# A nanobody on the strand and helix of TsaE

Let's begin with the surface our nanobody covers. It lies near the N-terminus of TsaE, a tRNA threonylcarbamoyladenosine biosynthesis protein from Candidatus Gottesmanbacteria. A strand with hydrophobic side chains leads into a loop bearing a tryptophan, and then into a helix that mixes charged, polar and nonpolar residues. Every structure and binding outcome here comes from computation, and none has been measured.

The target: MKYITWSARETSNLGRELAARLKGGEVVCLYGNLGSGKTTFISGVVNYFRPKTRVLSPTFIIVRHYRFDKAPVKNLFHADLYRLDNKSSIKSLGLVEYWSDPHSVFLMEWADKMAGQLPEKRIDISFRITGRDRREIIYGKTDK

The starting nanobody: EVQLVESGGGLVQAGGSLRLSCVASGITISGDSMAWYRQPPGNERDWVATIREGETDYADSVKGRFTVSRDNAKNTLYLQMNSLEPEDTATYYCWDISYLIWGQGTLVTVSS

Co-folded model of the target and the binder:
């Protein structure tokens, strides 16, 4: 499914739309170049559960944890794999523990860094810059 | 209660025209980014057209054939579809991304 957005607000609202459908246990893999809208989308997901939350990519700390009250989704883990090299692994970083919890959601920027190590059951979302403010946001494993 | 309700779908021969309507209730759509999406049988929902303040944008497959417009006094979004092709057969949905609201859809069938 392809969505077109023309602002950060619209991209964030697509994140809120996804969040409304999350039940816990989901792994969401985000693909796209720098500035394509991945972190903005994730901000929408986080702010659905906890409004007025500042969301930054956890590039240096790799994983950031958000804890929620009263939702079927009790935890959200935001990972940025940009800085990982080919000697790093999802297992050696303990990342598998994040998606084994049925009350947690795991959002992963730069998921292509760990191609072949990703869980079979996942949601793939690709982000493309198609204009100054225009983005294409595509659900599914297409576009390679 | 906020709702978007599409209408105007139906069966039409190739080369024909249809006008779809999307009536909003419970919100005012003036100033919103509004869009039409379509879902062909057995396929995923795909973008067709967007109207924003002072701007319209179209998917390449419909440029020159489809026109999106809005009547703020009637709180209604329109899609004028001309020169219809069998590939235009789909369920058409209106979308208000500001309120995260989809309509229920209206079926358009284009026979060859």
């Amino acid at each position: 499914m392809k969505y077109i957005t023309w602002s950060a607000r619209e991209t964030s609202n697509l994140g809120r739309e996804l969040a409304a459908r999350l039940k816990g246990g989901e792994v969401v893999c985000l693909y796209g170049n720098l500035g394509s809208g991945k972190t903005t989308f994730i901000s929408g997901v986080v702010n659905y559960f906890r409004p007025k939350t500042r969301v930054l990519s956890p590039t240096f700390i790799i994983v950031r944890h958000y804890r929620f009250d009263k939702a079927p989704v009790k935890n959200l883990f935001h990972a940025d794999l940009y800085r990982l090299d080919n000697k790093s692994s999802i297992k050696s970083l303990g990342l598998v523990e994040y998606w084994s919890d049925p009350h947690s959601v795991f959002l992963m920027e730069w998921a292509d860094k760990m191609a072949g190590q990703l869980p079979e059951k996942r949601i793939d979302i690709s982000f493309r810059i198609t204009g100054r403010d225009r983005r294409e946001i595509i659900y599914g494993k297409t576009d390679k | 209660e906020v709702q978007l309700v599409e209408s105007g779908g139906g069966l039409v021969q190739a080369g024909g025209s249809l006008r779809l309507s999307c009536v909003a209730s419970g919100i005012t759509i003036s100033g919103d980014s509004m869009a039409w999406y379509r879902q062909p049988p057995g396929n995923e929902r795909d973008w067709v057209a967007t109207i924003r303040e002072g701007e319209t944008d179209y998917a390449d497959s419909v440029k020159g054939r489809f026109t999106v417009s809005r009547d703020n006094a009637k709180n209604t979004l329109y899609l004028q579809m001309n020169s219809l092709e069998p590939e235009d057969t789909a369920t058409y949905y209106c979308w208000d991304i500001s309120y995260l609201i989809w309509g229920q859809g209206t079926l358009v069938t284009v026979s060859s």

We number straight along each chain, without an antibody numbering scheme. At the outset, the binder's framework meets target M1, Y3 and I4, its CDR2 rests on target W6, and its CDR1 and CDR3 reach the helix. Each mutant is built on the running best, at first the starting design, and every replacement is in the binder.

## Around the target's W6 and E10

We start with S33N/R52H. In CDR1, S33 hydrogen-bonds to target E10, and in CDR2, R52 packs against target W6. The modeled complex suggests that this pair, versus the running best, greatly tightens binding, so we carry it forward. N33 keeps the bond to E10, packs on W6 and E10, and hydrogen-bonds to the target's I4 backbone, while H52 stays on W6. The longer amide plausibly ties strand and helix together, though we cannot separate the two replacements.

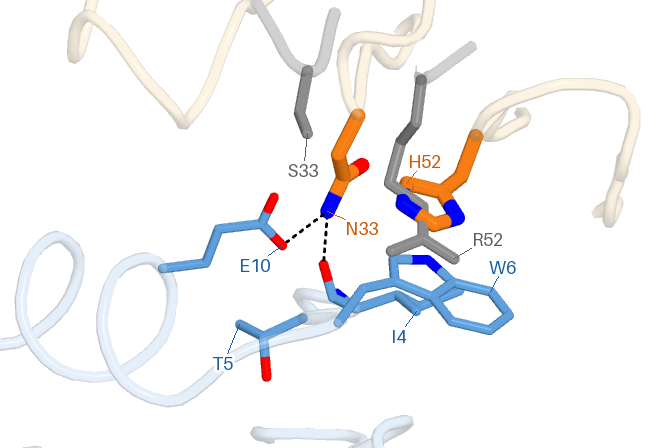
S33N/R52H near target I4, W6 and E10, with old side chains in gray, new ones in orange and target residues in blue. Dashes in these pictures mark polar contacts in a single prediction; the text counts only contacts that most of the models share.

Now take H52F/W95T. H52 lies on target W6, and W95, in CDR3, lies on target Y3. In this model, the pair appears to leave the binder far worse at binding. No reliable pose emerges, so we have no new contacts to read. Threonine may cover Y3 poorly, or phenylalanine may lack a polar character that position 52 needs.

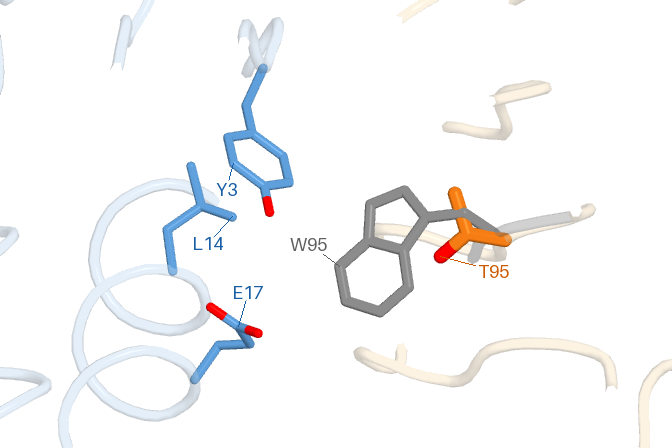
W95T laid onto the earlier design's pose, near target Y3, L14 and E17.

Next is N33H/E55L/I97K. N33 links target I4 and E10, E55 in CDR2 grazes W6, and I97 in CDR3 packs on target E10 and L14 while its backbone bonds to N13. Once these are introduced, the predicted interaction weakens sharply. The binder's placement becomes uncertain. A charge beside L14 could be costly, as could losing the amide at 33.

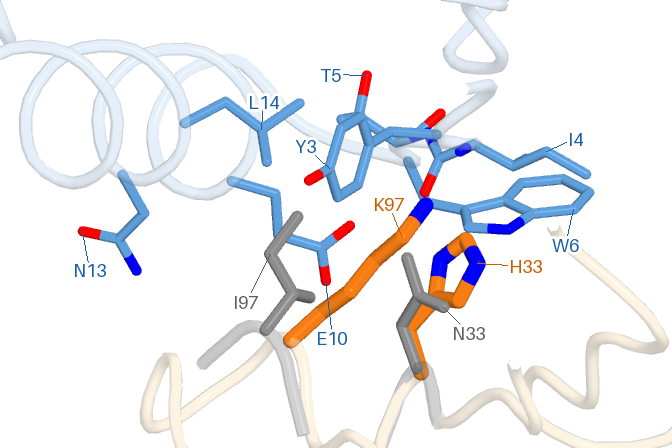
I97K and N33H laid onto the earlier design's pose, near target I4, W6, E10 and L14.

With H52K/S98G, we change the histidine on target W6 and a CDR3 serine whose backbone bonds to target N13. Adding this pair should make binding about the same, and the running best stays. K52 still packs on W6 and forms a salt bridge with target E10, while G98 keeps the backbone bond. An exposed salt bridge may barely repay the water it displaces, or the two replacements may offset each other.

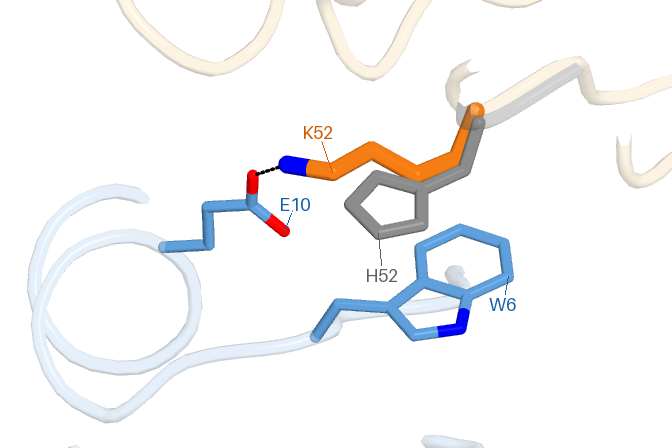
H52K beside target W6 and E10.

## Between strand and helix

Consider N33Y/I97L, at the asparagine linking target I4 and E10 and the isoleucine against E10 and L14. For this variant, binding probably deteriorates severely. The model cannot settle on a complex. Tyrosine may be too bulky for the asparagine's place, and leucine, although as hydrophobic as isoleucine, branches differently.

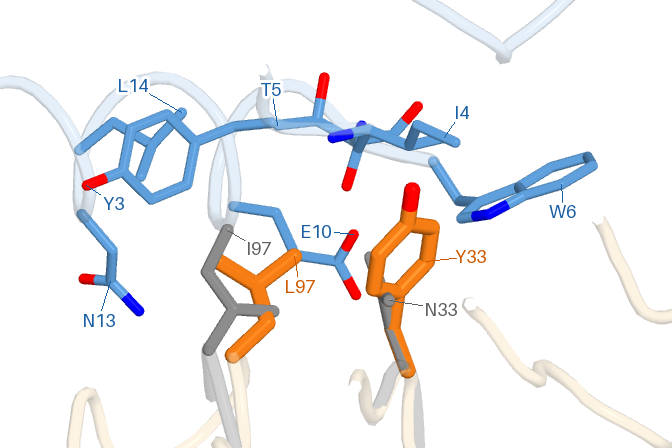
N33Y/I97L laid onto the earlier design's pose, near target I4, W6, E10 and L14.

W95I/I97K replaces the CDR3 residues that cover target Y3 and L14, respectively. The modeled complex suggests that this pair greatly loosens binding. With no dependable pose, we can only infer that shrinking one hydrophobic side chain and charging its neighbor spoils the fit over this nonpolar patch.

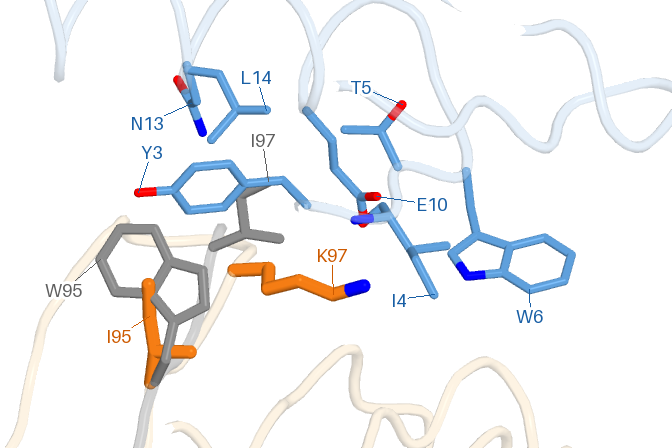
I97K and W95I laid onto the earlier design's pose, near target Y3, E10 and L14.

In N33L/H52F/I97L, we alter the link to target I4 and E10, the ring on W6 and the contact with L14. In this model, the trio appears to leave the binder much worse at binding. Its position on the target is unresolved. Leucine is close to asparagine in size, but its side chain cannot hydrogen-bond, which may be part of the cost.

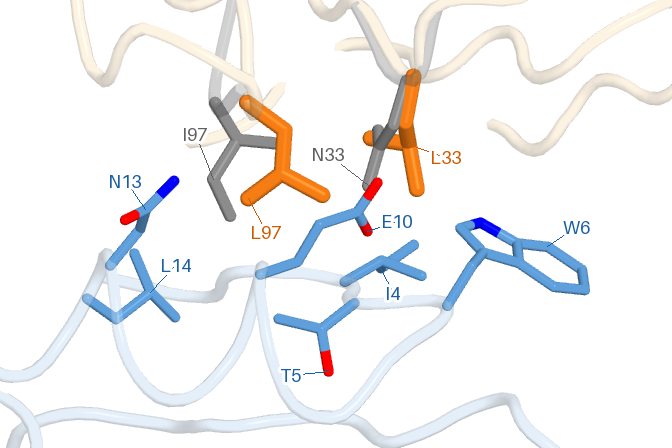
N33L and I97L laid onto the earlier design's pose, near target I4, E10 and L14.

## CDR3 and the helix face

Move along CDR3 to W95I/L100N. W95 packs on target Y3, and L100 packs on target N13. Once the pair is introduced, the predicted interaction weakens drastically. We get no trustworthy arrangement of the two chains. Both replacements remove nonpolar surface, and either could be responsible.

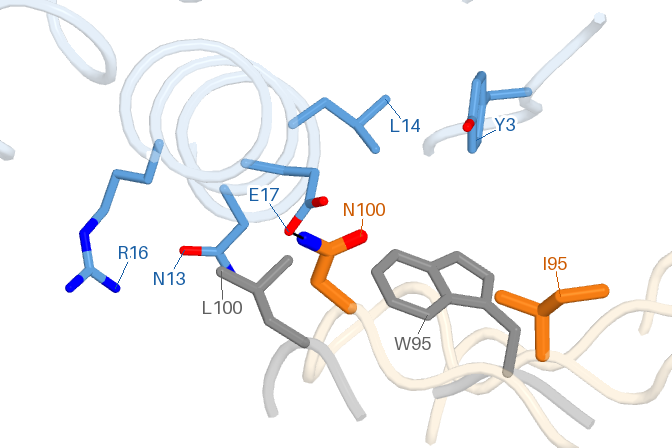
L100N and W95I near target Y3, N13, L14 and E17.

H52I/L100N combines that replacement of the leucine on target N13 with one of the histidine on W6. Adding these should make binding far weaker. Again the pose is in doubt. L100N is common to this mutant and the previous one, which makes it a suspect, but each time it has company.

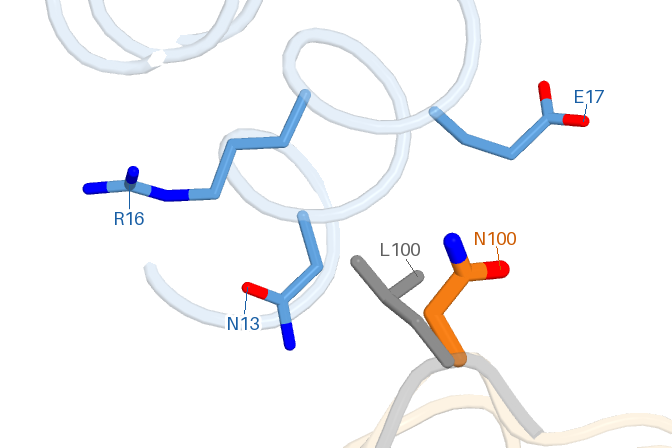
L100N laid onto the earlier design's pose, near target N13, R16 and E17.

S98A/L100D changes two residues that meet target N13, the serine through its backbone and the leucine by packing. For this variant, binding probably deteriorates badly. No convincing complex forms in the model. Alanine can still offer a backbone bond, so aspartate seems the likelier problem, since it would bring negative charge near target E17.

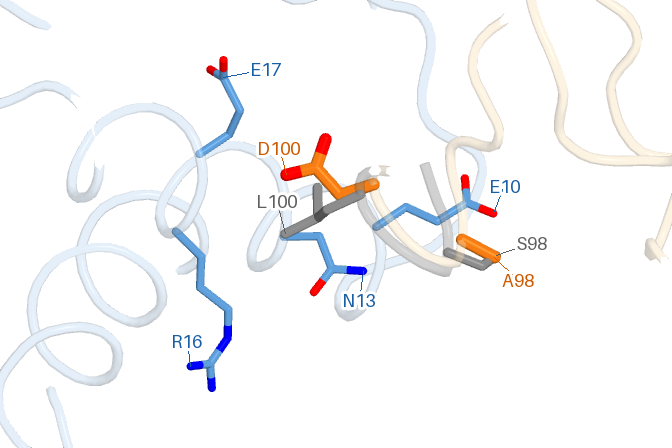
L100D and S98A laid onto the earlier design's pose, near target N13, R16 and E17.

## The three loops and their shared footprint

N33D/H52F/I97V touches every CDR, at residues that respectively bond to target I4 and E10, rest on W6, and pack on E10 and L14. The modeled complex suggests that it loosens binding greatly. It offers no pose we can rely on. Aspartate has asparagine's shape, but it cannot donate side-chain hydrogen bonds and could repel E10. The other replacements may also contribute.

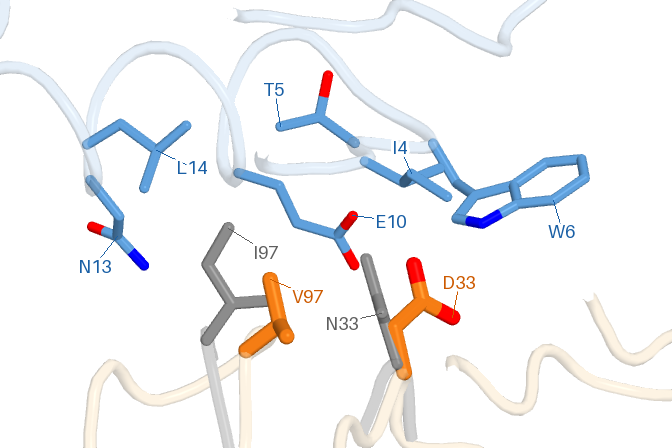
I97V and N33D laid onto the earlier design's pose, near target I4, E10 and L14.

Now T50W/L100Q. In CDR2, T50 only brushes target I4, while L100 sits against target N13. In this model, the pair appears to leave the binder far worse at binding. The docking is too uncertain to interpret. Tryptophan may crowd the strand, and glutamine is another polar substitute for leucine.

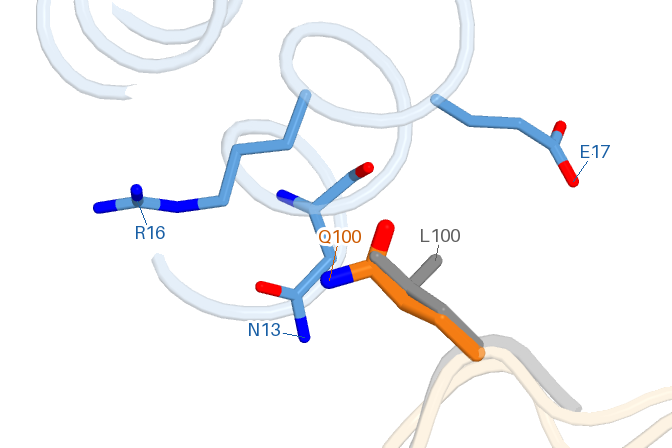
L100Q near target N13, R16 and E17.

Here is D32N/S98G. D32, in CDR1, has no lasting contact with the target, and S98 bonds through its backbone to target N13. Once the pair is introduced, the predicted interaction strengthens, and this becomes the running best. N32 still makes no steady contact, but the G98 backbone now bonds to target R9 as well as N13. Glycine may let the loop settle, and removing a negative charge may help near E10. Since S98G brought no net gain alongside H52K, we cannot credit glycine alone.

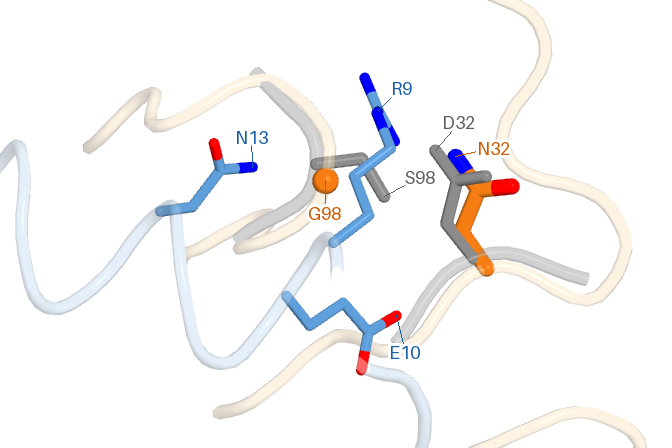
S98G/D32N with target R9, E10 and N13.

On this new background we try T50G/L100P. T50 now packs on target I4 and W6, and L100 on N13 and R16. Adding the pair should make binding weaker. G50 loses touch with the target, and P100 packs on target E17 instead. The backbone bonds from binder I97 to N13 and from G98 to R9 also disappear. Proline may reshape CDR3, while glycine leaves the strand less covered.

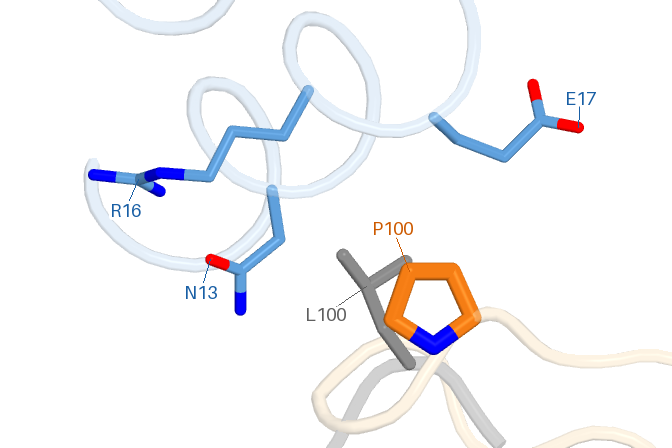
L100P beside target N13, R16 and E17.

## Backbone contacts and CDR3 packing

N33S/G98E restores the original serine where asparagine links target I4 and E10, and replaces the glycine bonded to R9 and N13. For this variant, binding probably deteriorates. S33 keeps the bond to E10 but loses I4 and W6. E98 forms a salt bridge with R9, but its backbone bonds are gone. The new charge pair apparently cannot make up for these losses.

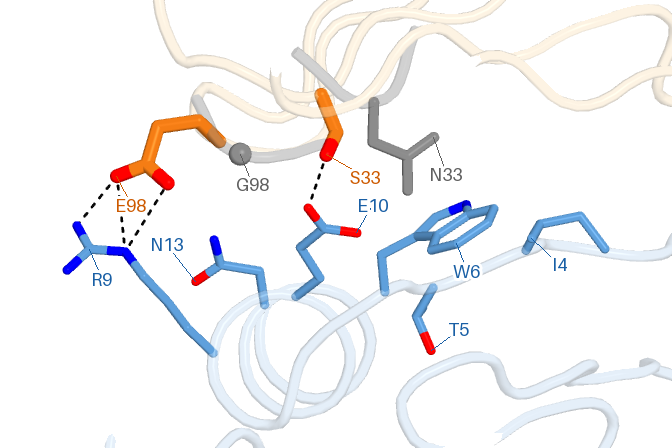
N33S/G98E near target I4, W6, R9, E10 and N13.

H52D/I97F changes the histidine on target W6 and the isoleucine on E10 and L14. The modeled complex suggests that this pair loosens binding severely. The binder finds no well-defined position. Aspartate could be repelled by E10, and phenylalanine may be too large to fit against the helix.

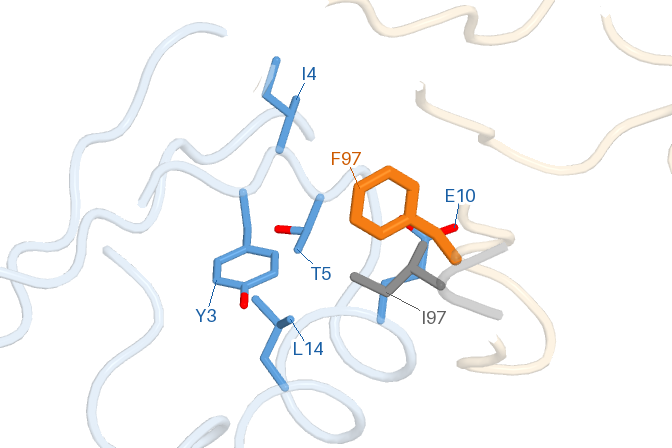
I97F laid onto the earlier design's pose, near target Y3, I4, E10 and L14.

H52R/G98S returns two starting residues, replacing the histidine on target W6 and the glycine bonded to R9 and N13. In this model, it appears to leave the binder much worse at binding. R52 still packs on W6, and S98 still bonds to N13, but the bond to R9 goes. Binder N33, although unchanged, loses its bond to the target's I4 backbone. Perhaps the long arginine shifts the fit, so that asparagine's value depends on its neighbors.

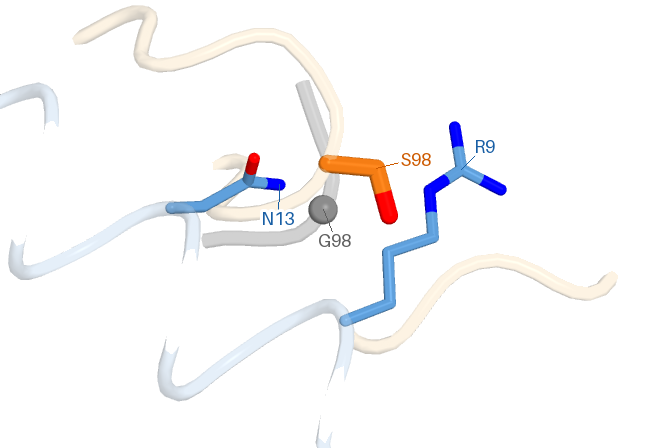
G98S beside target R9 and N13.

Now take W95L/I97V/G98R, all in CDR3. W95 packs on target Y3 and L14, I97 packs on E10 and L14 with a backbone bond to N13, and G98 bonds to R9 and N13. Once the trio is introduced, the predicted interaction strengthens, and we keep it. L95 stays on Y3, V97 only skims I4 and E10, and R98 retains the backbone bond to N13. Binder L100 gains packing on target L14 and E17, while binder Y37 leaves Y3 and W102 loses its bond to E17. Smaller side chains may let L100 settle onto the helix, but with so much lost, the contacts do not fully explain the gain.

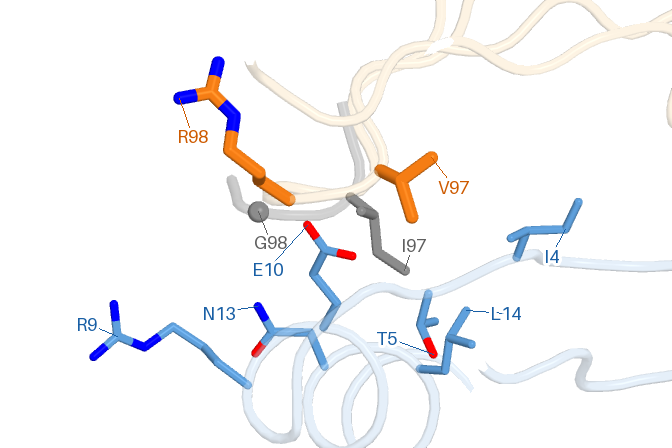
I97V and G98R near target I4, R9, E10, N13 and L14.

## The whole interface

That mutant is the overall best. It carries D32N/S33N/R52H/W95L/I97V/S98R relative to the start, has a confidently modeled interface, and is predicted to bind far better.

Its sequence: EVQLVESGGGLVQAGGSLRLSCVASGITISGNNMAWYRQPPGNERDWVATIHEGETDYADSVKGRFTVSRDNAKNTLYLQMNSLEPEDTATYYCLDVRYLIWGQGTLVTVSS

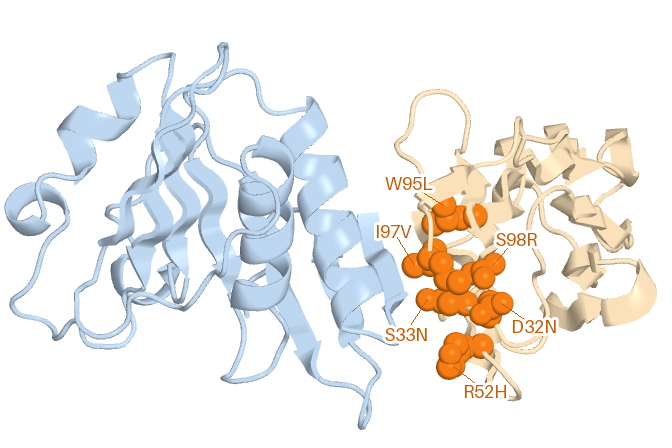
The final complex, with the target in pale blue, the binder in pale orange and side chains that differ from the start as orange spheres.

So what does this target want? Along its first strand, the predicted complex uses the binder's framework: Y37, R45 and W102 pack on target M1, W47 covers K2 and I4, and Y37 bonds to the K2 backbone. Binder D57 pairs with target R134, although it also sits near the like charge of E136. None of these positions was varied.

Around target W6, the predictions favor asparagine at binder position 33, bridging the I4 backbone and E10, with threonine at 50 and histidine at 52. Lysine at 52 appears tolerable alongside G98.

In CDR3, they favor leucine at 100, spread over target Y3, N13, L14 and E17, and leucine at 95 on Y3, together with a small valine at 97 and arginine at 98. Position 98 meets N13 through its backbone, and glycine also serves there.

The predictions disfavor mutants with polar residues or proline at 100, threonine or isoleucine at 95, lysine, leucine or phenylalanine at 97, and substitutes for asparagine at 33. The same goes for phenylalanine, isoleucine, aspartate or arginine at 52, and tryptophan or glycine at 50. Because replacements always came in groups, these are cautions about combinations: I97V appears both in a mutant predicted to bind far worse and in the best design.